# Nanobody variants against a Dokdonia four-helix bundle protein

Target, a four-helix bundle protein from Dokdonia (possibly a single domain of it): MAKAYNHISQPEIPVKDTLLYNKALDIYTLSRSITSHLTENKTVSTLYASDNESENTLEEIVISAVTLPSKIAIAQTTKNIGLRLDSTNSIIHHIDRIRANCKKLRKISKRNREHMRVLSSEILKFKKMYRQWNIAITQQN

Starting nanobody (VHH): QLQLVESGGGLVQAGGSMRLSCAASRNVQVLDSGWHRQAPGKQRELVAKILLYSIKYADSVKGRFTISRDNTKNTVYLQMNSLKVEDTAVYYCAAEDHARDIEYWGQGTQVTVSS

Predicted starting complex, target first:
């Protein structure tokens, strides 16, 4: 019962040192910091339960952002092609949600407007990096 | 990885002014950063914080202190006016990176306000 092929032992750049992963961490830090500043340090769970539409939308942004590093890590380390595709699709889904929620907040909240403009700009930079990264990671198979 | 170095502290008479500087080893514009202080025998407290275009002050310093940032010098400033004896403390520069769960702190600078 021998297998003809084994992919173990390929050298890997540590995830923590990769560019897209660190950009995702920066986006999460920015999202969390903006939310903390603008909601008087309310927790994610408090924002989730809020009756305030702006606070709920900020919570959605933070939750979308916190998923990015883990999905990047999975995509970079898995040998499973299906899981990698699911992970890369999840990344773009969450990025598009963050952009949509930033646009929504710019319409409904004057106090959030400039901060959402900056976050949207960082998301655009991330999306450009993602496209090159996705090509590279897909070609490794 | 991020180093913060405070300067500008010293002795000043009540009613006087003083400007603290926090030199960062890299750009901190997108990090939640600012100033804290700790008087002898008291807990460290927030004085002021800045993120992008948002500024927050402790109630005890509103109208007297101004935080600002010069991104070309990677420096955060605290302008302190109308100083009171109760402003006497060690002042710390700090920055927070939520995603990495790291708080960066300077070593502090003493501000002493004499009556």

The site was mainly helical and drew on two stretches of the target, from Asn22 to Glu40 and around His115. The nanobody's CDR3 lay along target residues Asn22 to Ser33, CDR1 reached Leu30 and His37, and CDR2 spanned both stretches. Residues are numbered sequentially along each chain, not by an antibody scheme.

Binding was never measured, and all structures and outcomes here were computed by a structure prediction model. Each round made one swap in the template, meaning the best design up to that point.

Round 1. Ser54Asn changed a CDR2 serine that lay against target His37 and hydrogen-bonded to it. Predicted binding was far weaker than for the starting nanobody, which remained the template. The model could not place the variant with confidence, so no new contacts could be read. The larger amide may have been unable to fit beside the histidine ring as the small hydroxyl had.

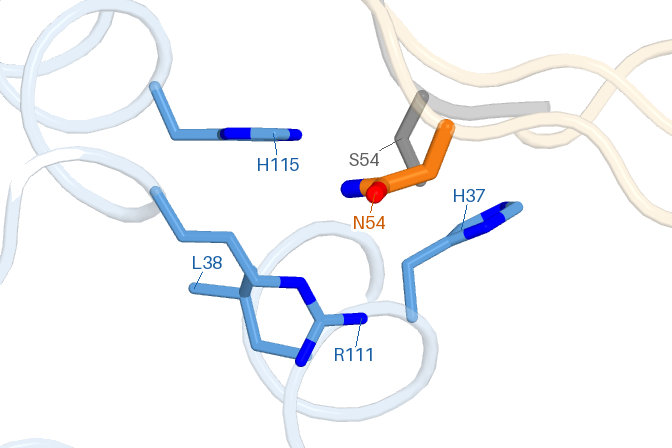
Ser54Asn, with the old side chain in gray, the new one in orange, and target His37, Leu38, Arg111 and His115 in blue. Dashes in these pictures mark polar contacts in a single prediction; the text goes by what most predictions agree on, which may be fewer bonds.

Round 2. Glu103Thr removed a negative charge from a CDR3 position that had no steady contact with the target. The variant was predicted to bind better and became the template. Thr103 made no steady contact either. Elsewhere in the loop, Ala99 stopped packing against target Thr29, and Asp97 came near the similarly charged target Asp26. Neither change looked favorable, so the contacts did not explain the gain.

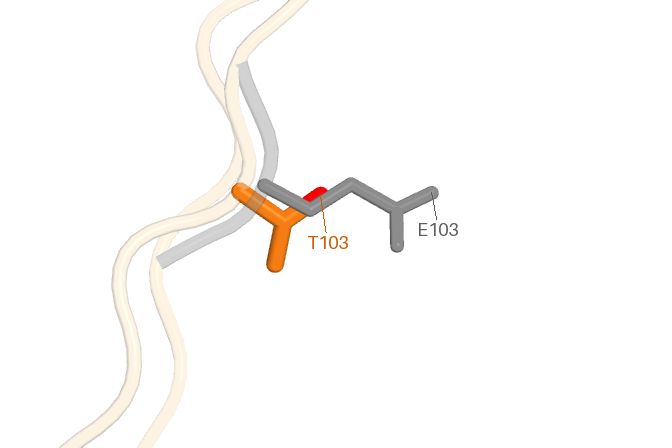
Glu103Thr, with no target residue near enough to be drawn.

Round 3. Leu52Asn put a polar amide in place of a CDR2 leucine that rested on target Ile34, His115 and Val118. This design was inferior by the score and was set aside. Asn52 still touched His115 and Val118 and formed a hydrogen bond to the histidine, but it no longer reached Ile34. Among other shifts, binder Tyr53 lost target His115, and binder Lys56 lost a hydrogen bond to the backbone of target His37. The new bond probably did not repay the cost of burying an amide against a partly nonpolar surface.

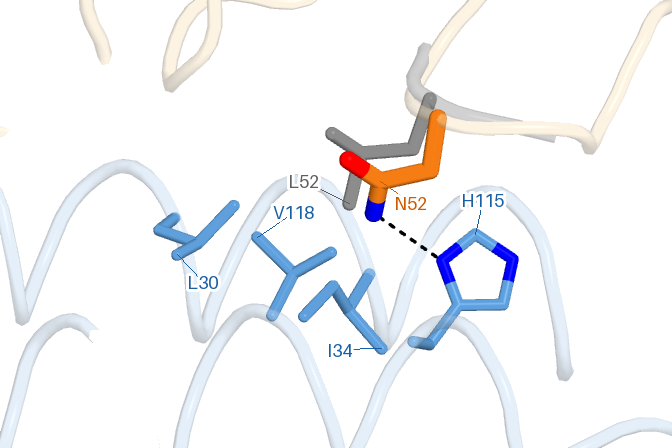
Leu52Asn beside target Leu30, Ile34, His115 and Val118.

Round 4. Ser54Asn was tried again, now alongside Thr103, and once more replaced the serine bonded to target His37. It was predicted to bind far worse than the template and was dropped. As before, no reliable complex emerged, which suggested that the change in CDR3 had done nothing to accommodate asparagine in CDR2.

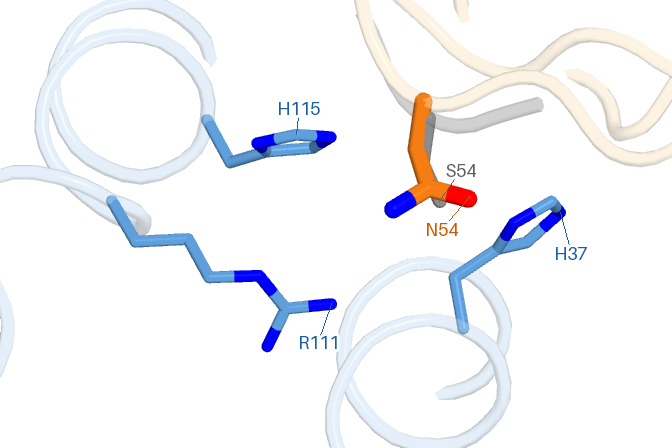
Ser54Asn with target His37, Arg111 and His115.

Round 5. Tyr53Gln exchanged a CDR2 aromatic residue, packed against target Glu114 and His115, for a flexible polar one. The swap was predicted to be severely damaging, and the template stood. The nanobody's position became too uncertain for contacts to be assigned. One possibility is that glutamine, with its long unbranched chain, supported the shape of this loop poorly.

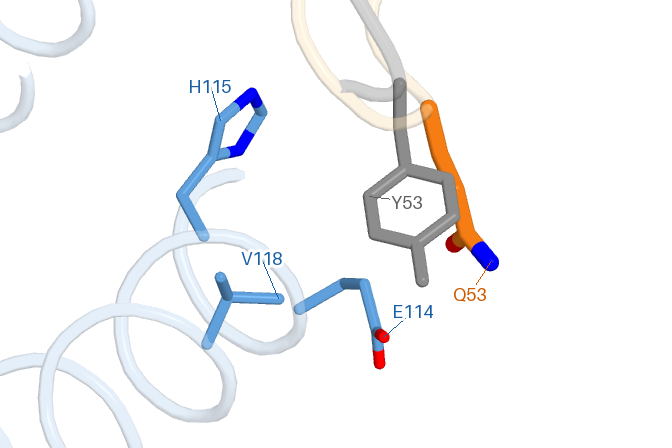
Tyr53Gln near target Glu114, His115 and Val118.

Round 6. Ser54Tyr kept a hydroxyl at the position that hydrogen-bonded to target His37, but mounted it on a large ring. The variant was predicted to bind much more weakly and was not kept. It had no dependable binding orientation. A tyrosine hydroxyl sits several ångströms farther from the backbone than a serine's, so it was unlikely to make the same bond, and the ring may have crowded the site.

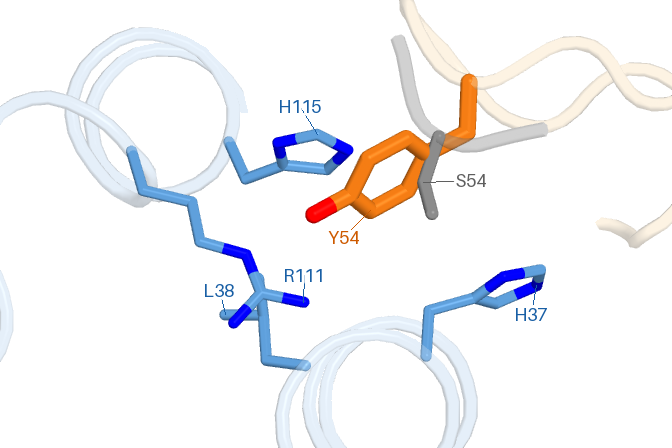
Ser54Tyr with target His37, Leu38, Arg111 and His115.

Round 7. Tyr53Thr placed a short, branched side chain where the tyrosine had touched target Glu114 and His115. Predicted binding was stronger, and Thr53 joined Thr103 in the template. The threonine touched only Glu114. Binder Leu51 gained a backbone hydrogen bond to target His115, while binder Leu52 lost contact with target Ile34. The ring was evidently dispensable. Given the result with glutamine, threonine's compact shape may have been what let the loop settle against His115.

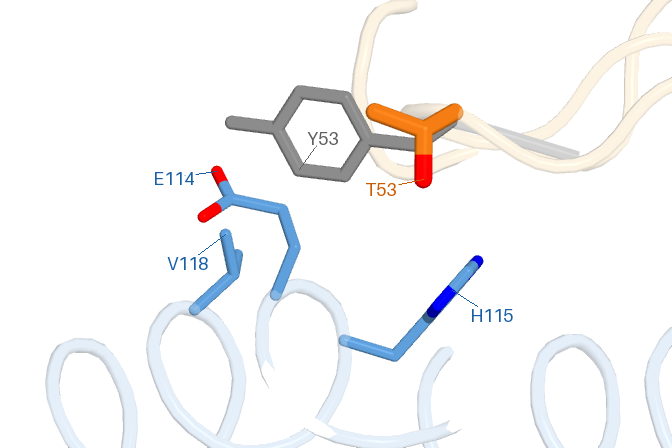
Tyr53Thr next to target Glu114, His115 and Val118.

Round 8. Ile102Val trimmed one carbon from a CDR3 residue with no lasting target contact. Predicted binding was essentially unchanged, and the template kept isoleucine. Val102 also stayed off the interface, so a small change between two similar hydrophobic residues presumably had little to disturb.

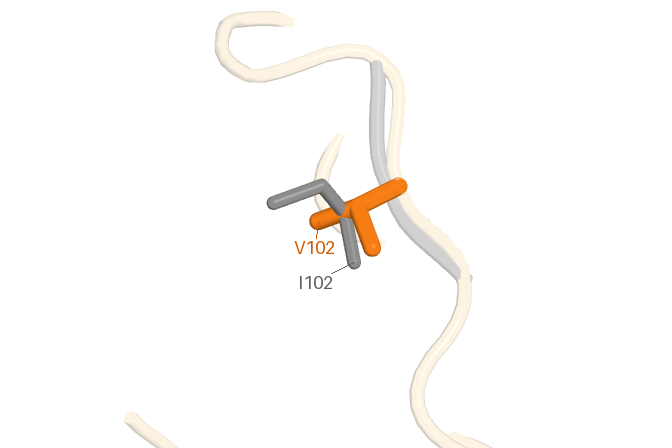
Ile102Val, with no target residue within drawing distance.

Round 9. His98Tyr enlarged the CDR3 ring that lay against target Arg32 and Ser33. The swap was predicted to be tolerated, with no clear benefit, so His98 stayed. Tyrosine touched the same two residues. This part of the helix seemed to have room for a larger ring but to offer it no further interaction.

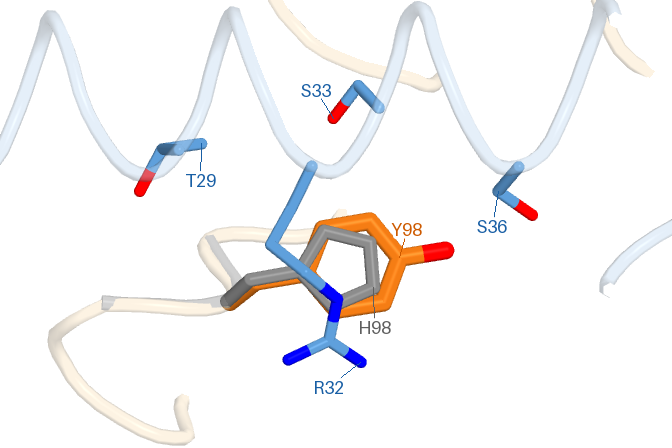
His98Tyr alongside target Thr29, Arg32, Ser33 and Ser36.

Round 10. Ser54Ile replaced the hydroxyl bonded to target His37 with a branched hydrocarbon. The variant was predicted to bind worse and was discarded. The nanobody shifted on the target, and Ile54 lay against His115 and Val118 instead of His37. Binder Val30 gained contacts with target Thr29 and Ser33, but the hydrogen bonds from binder Leu51 to target His115 and from binder Lys56 to target His37 were lost. Isoleucine probably favored a more hydrophobic spot at the expense of CDR2's polar contacts.

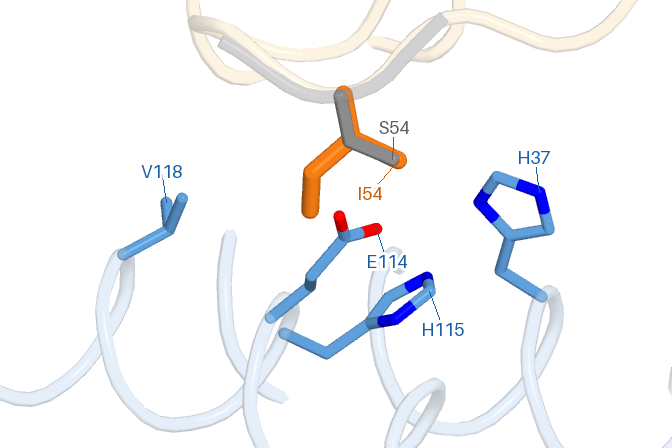
Ser54Ile, with the old binder laid onto the new pose, near target His37, Glu114, His115 and Val118.

Round 11. His98Asn substituted a small amide for the ring that touched target Arg32 and Ser33. By the score it was about level with the template, which did not change. Asn98 kept only the Arg32 contact, and binder Ala99 regained its packing against target Thr29. With both a larger and a smaller residue tolerated, the side chain at position 98 appeared to matter little.

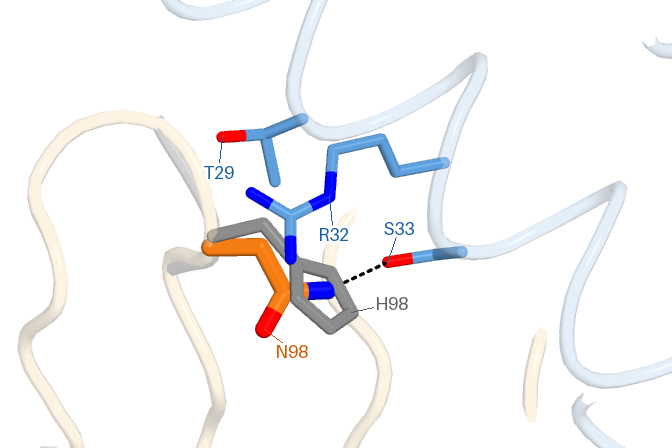
His98Asn beside target Thr29, Arg32 and Ser33.

Round 12. Ser54Thr added a single methyl group to the serine that touched and hydrogen-bonded to target His37. Predicted binding was weaker, so serine was retained. Thr54 still lay against His37, but its hydrogen bond went to target His115. Having a hydroxyl was apparently not enough, and the methyl may have turned it away from the more useful partner.

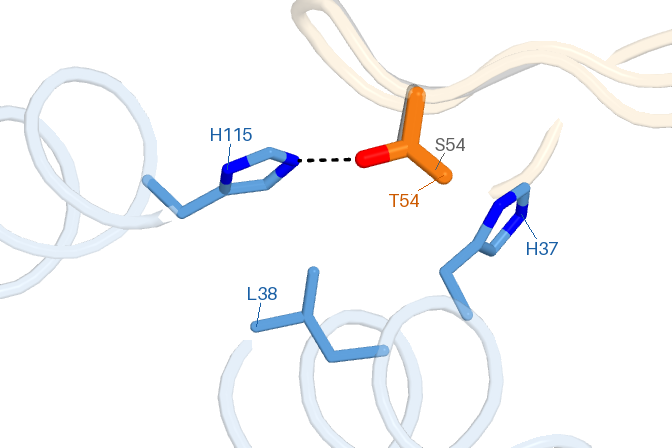
Ser54Thr with target His37, Leu38 and His115.

Round 13. Ala99Tyr introduced a bulky ring at a CDR3 alanine that sat against target Leu25 and Tyr28 and made a backbone hydrogen bond to Thr29. The design was far inferior by the score and went no further. No trustworthy placement was found for it. The alanine probably sat so close to the helix that a tyrosine could not fit without pushing the loop away.

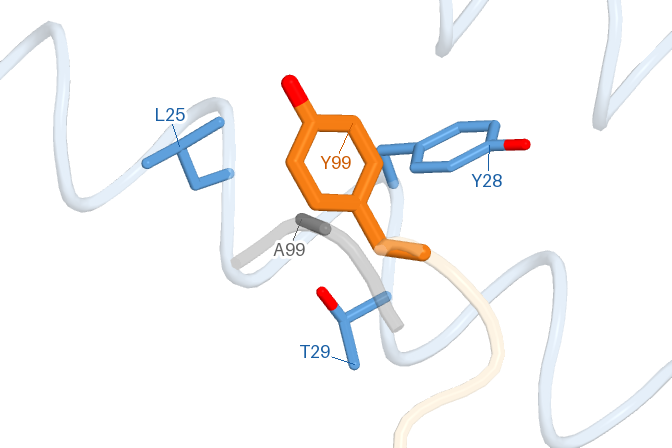
Ala99Tyr near target Leu25, Tyr28 and Thr29.

Round 14. Ser33Met changed the nanobody's own Ser33, a CDR1 residue without a steady target contact. The variant was predicted to bind more tightly and became the template, carrying Thr53 and Thr103 with it. Met33 made no steady contact itself. However, binder Leu51 added packing against target His115, binder His98 gained a backbone hydrogen bond to target Thr29, and binder Asp97 was no longer close to target Asp26. Methionine may have improved packing within the nanobody and so adjusted how both loops met the target.

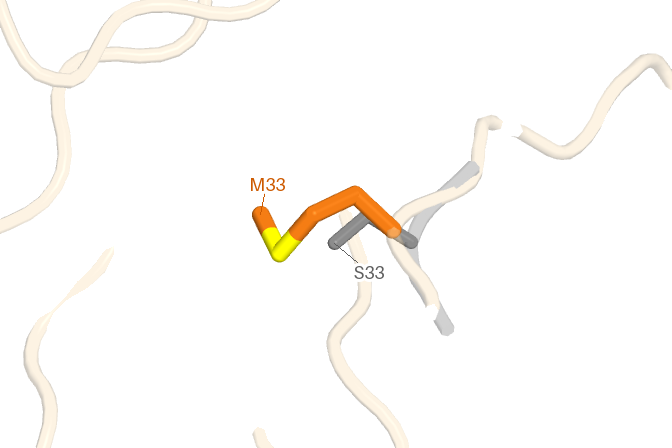
Ser33Met in the binder, with no target residue close enough to show.

Round 15. Leu52Tyr put an aromatic side chain in place of the leucine, which by then touched target His115 and Val118. Predicted binding was much weaker, and leucine stayed. Tyr52 kept Val118 but traded His115 for target Leu30, and binder Leu51 lost its backbone hydrogen bond to His115. The longer, rigid ring probably displaced that part of CDR2. Together with the asparagine result, this pointed to a preference for a medium-sized aliphatic residue.

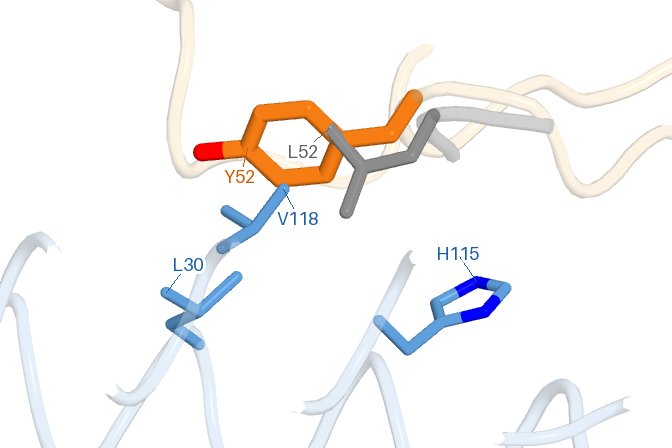
Leu52Tyr among target Leu30, His115 and Val118.

Round 16. Glu96Ser shortened and neutralized a CDR3 residue that only grazed target Thr29. The swap was predicted to be highly damaging and was not carried forward. The model no longer settled on a confident complex, an effect that so marginal a contact did not explain. Glu96 may have helped hold CDR3 in shape through interactions inside the nanobody.

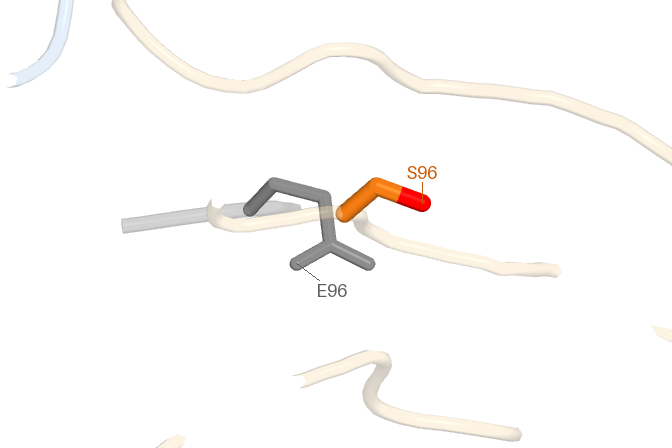
Glu96Ser, with no target residue near enough to appear.

Round 17. Leu51Tyr enlarged a CDR2 leucine that nestled among target Ser33, Ile34, His37 and His115 and made a backbone hydrogen bond to His115. The variant was predicted to bind far more weakly, leaving the template as it was. Its contacts could not be reliably modelled. Leucine had bridged the two stretches of the site, and the space there was probably too tight for tyrosine.

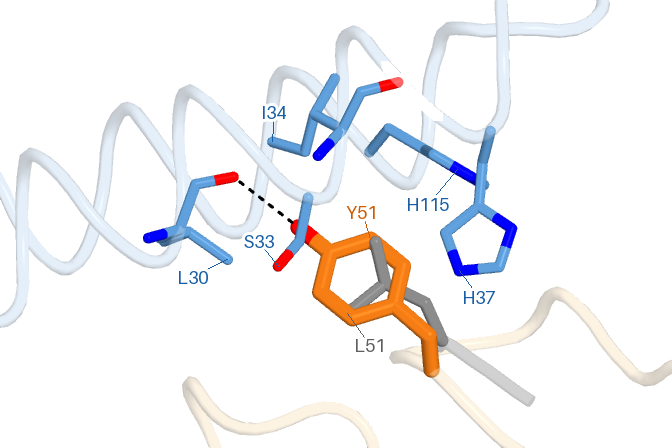
Leu51Tyr with target Leu30, Ser33, Ile34, His37 and His115.

The best design overall was the template from round 14, which carried Ser33Met, Tyr53Thr and Glu103Thr. It was predicted to bind far better than the starting nanobody, and its interface was modelled with confidence.

Final nanobody: QLQLVESGGGLVQAGGSMRLSCAASRNVQVLDMGWHRQAPGKQRELVAKILLTSIKYADSVKGRFTISRDNTKNTVYLQMNSLKVEDTAVYYCAAEDHARDITYWGQGTQVTVSS

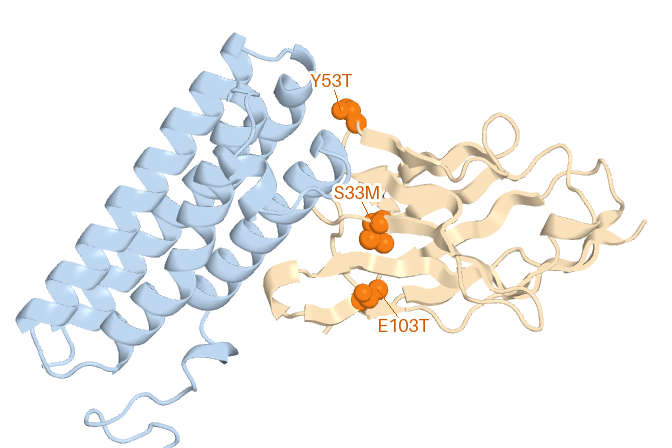
The whole final complex, with the target in pale blue, the binder in pale orange and the side chains that differ from the start as orange spheres.

Against this target, the predictions favored a compact CDR2 fitted around target His37 and His115. Binder Asp32, Lys49, Leu51, Ser54 and Lys56 all met His37. Position 54 did best with serine, whose small hydroxyl bonded to that histidine: threonine and isoleucine were predicted to bind worse, and asparagine and tyrosine far worse. Leucine was preferred to tyrosine at position 51, and to both tyrosine and asparagine at 52. At position 53, short, branched threonine ranked above tyrosine, with glutamine far below.

In CDR3, the predictions favored a close approach to target Thr29, which was hydrogen-bonded by binder Asp97, His98 and Ala99. Small alanine suited position 99, whereas 98 accepted histidine, tyrosine or asparagine. Binder Arg100 formed a salt bridge with target Asp26 and a hydrogen bond with Asn22, though no swap tested it. Among binder positions with little or no target contact, the model preferred methionine at 33, glutamate at 96 and threonine at 103. The changes it most disfavored were tyrosine at 51, 52, 54 or 99, glutamine at 53, asparagine at 54 and serine at 96.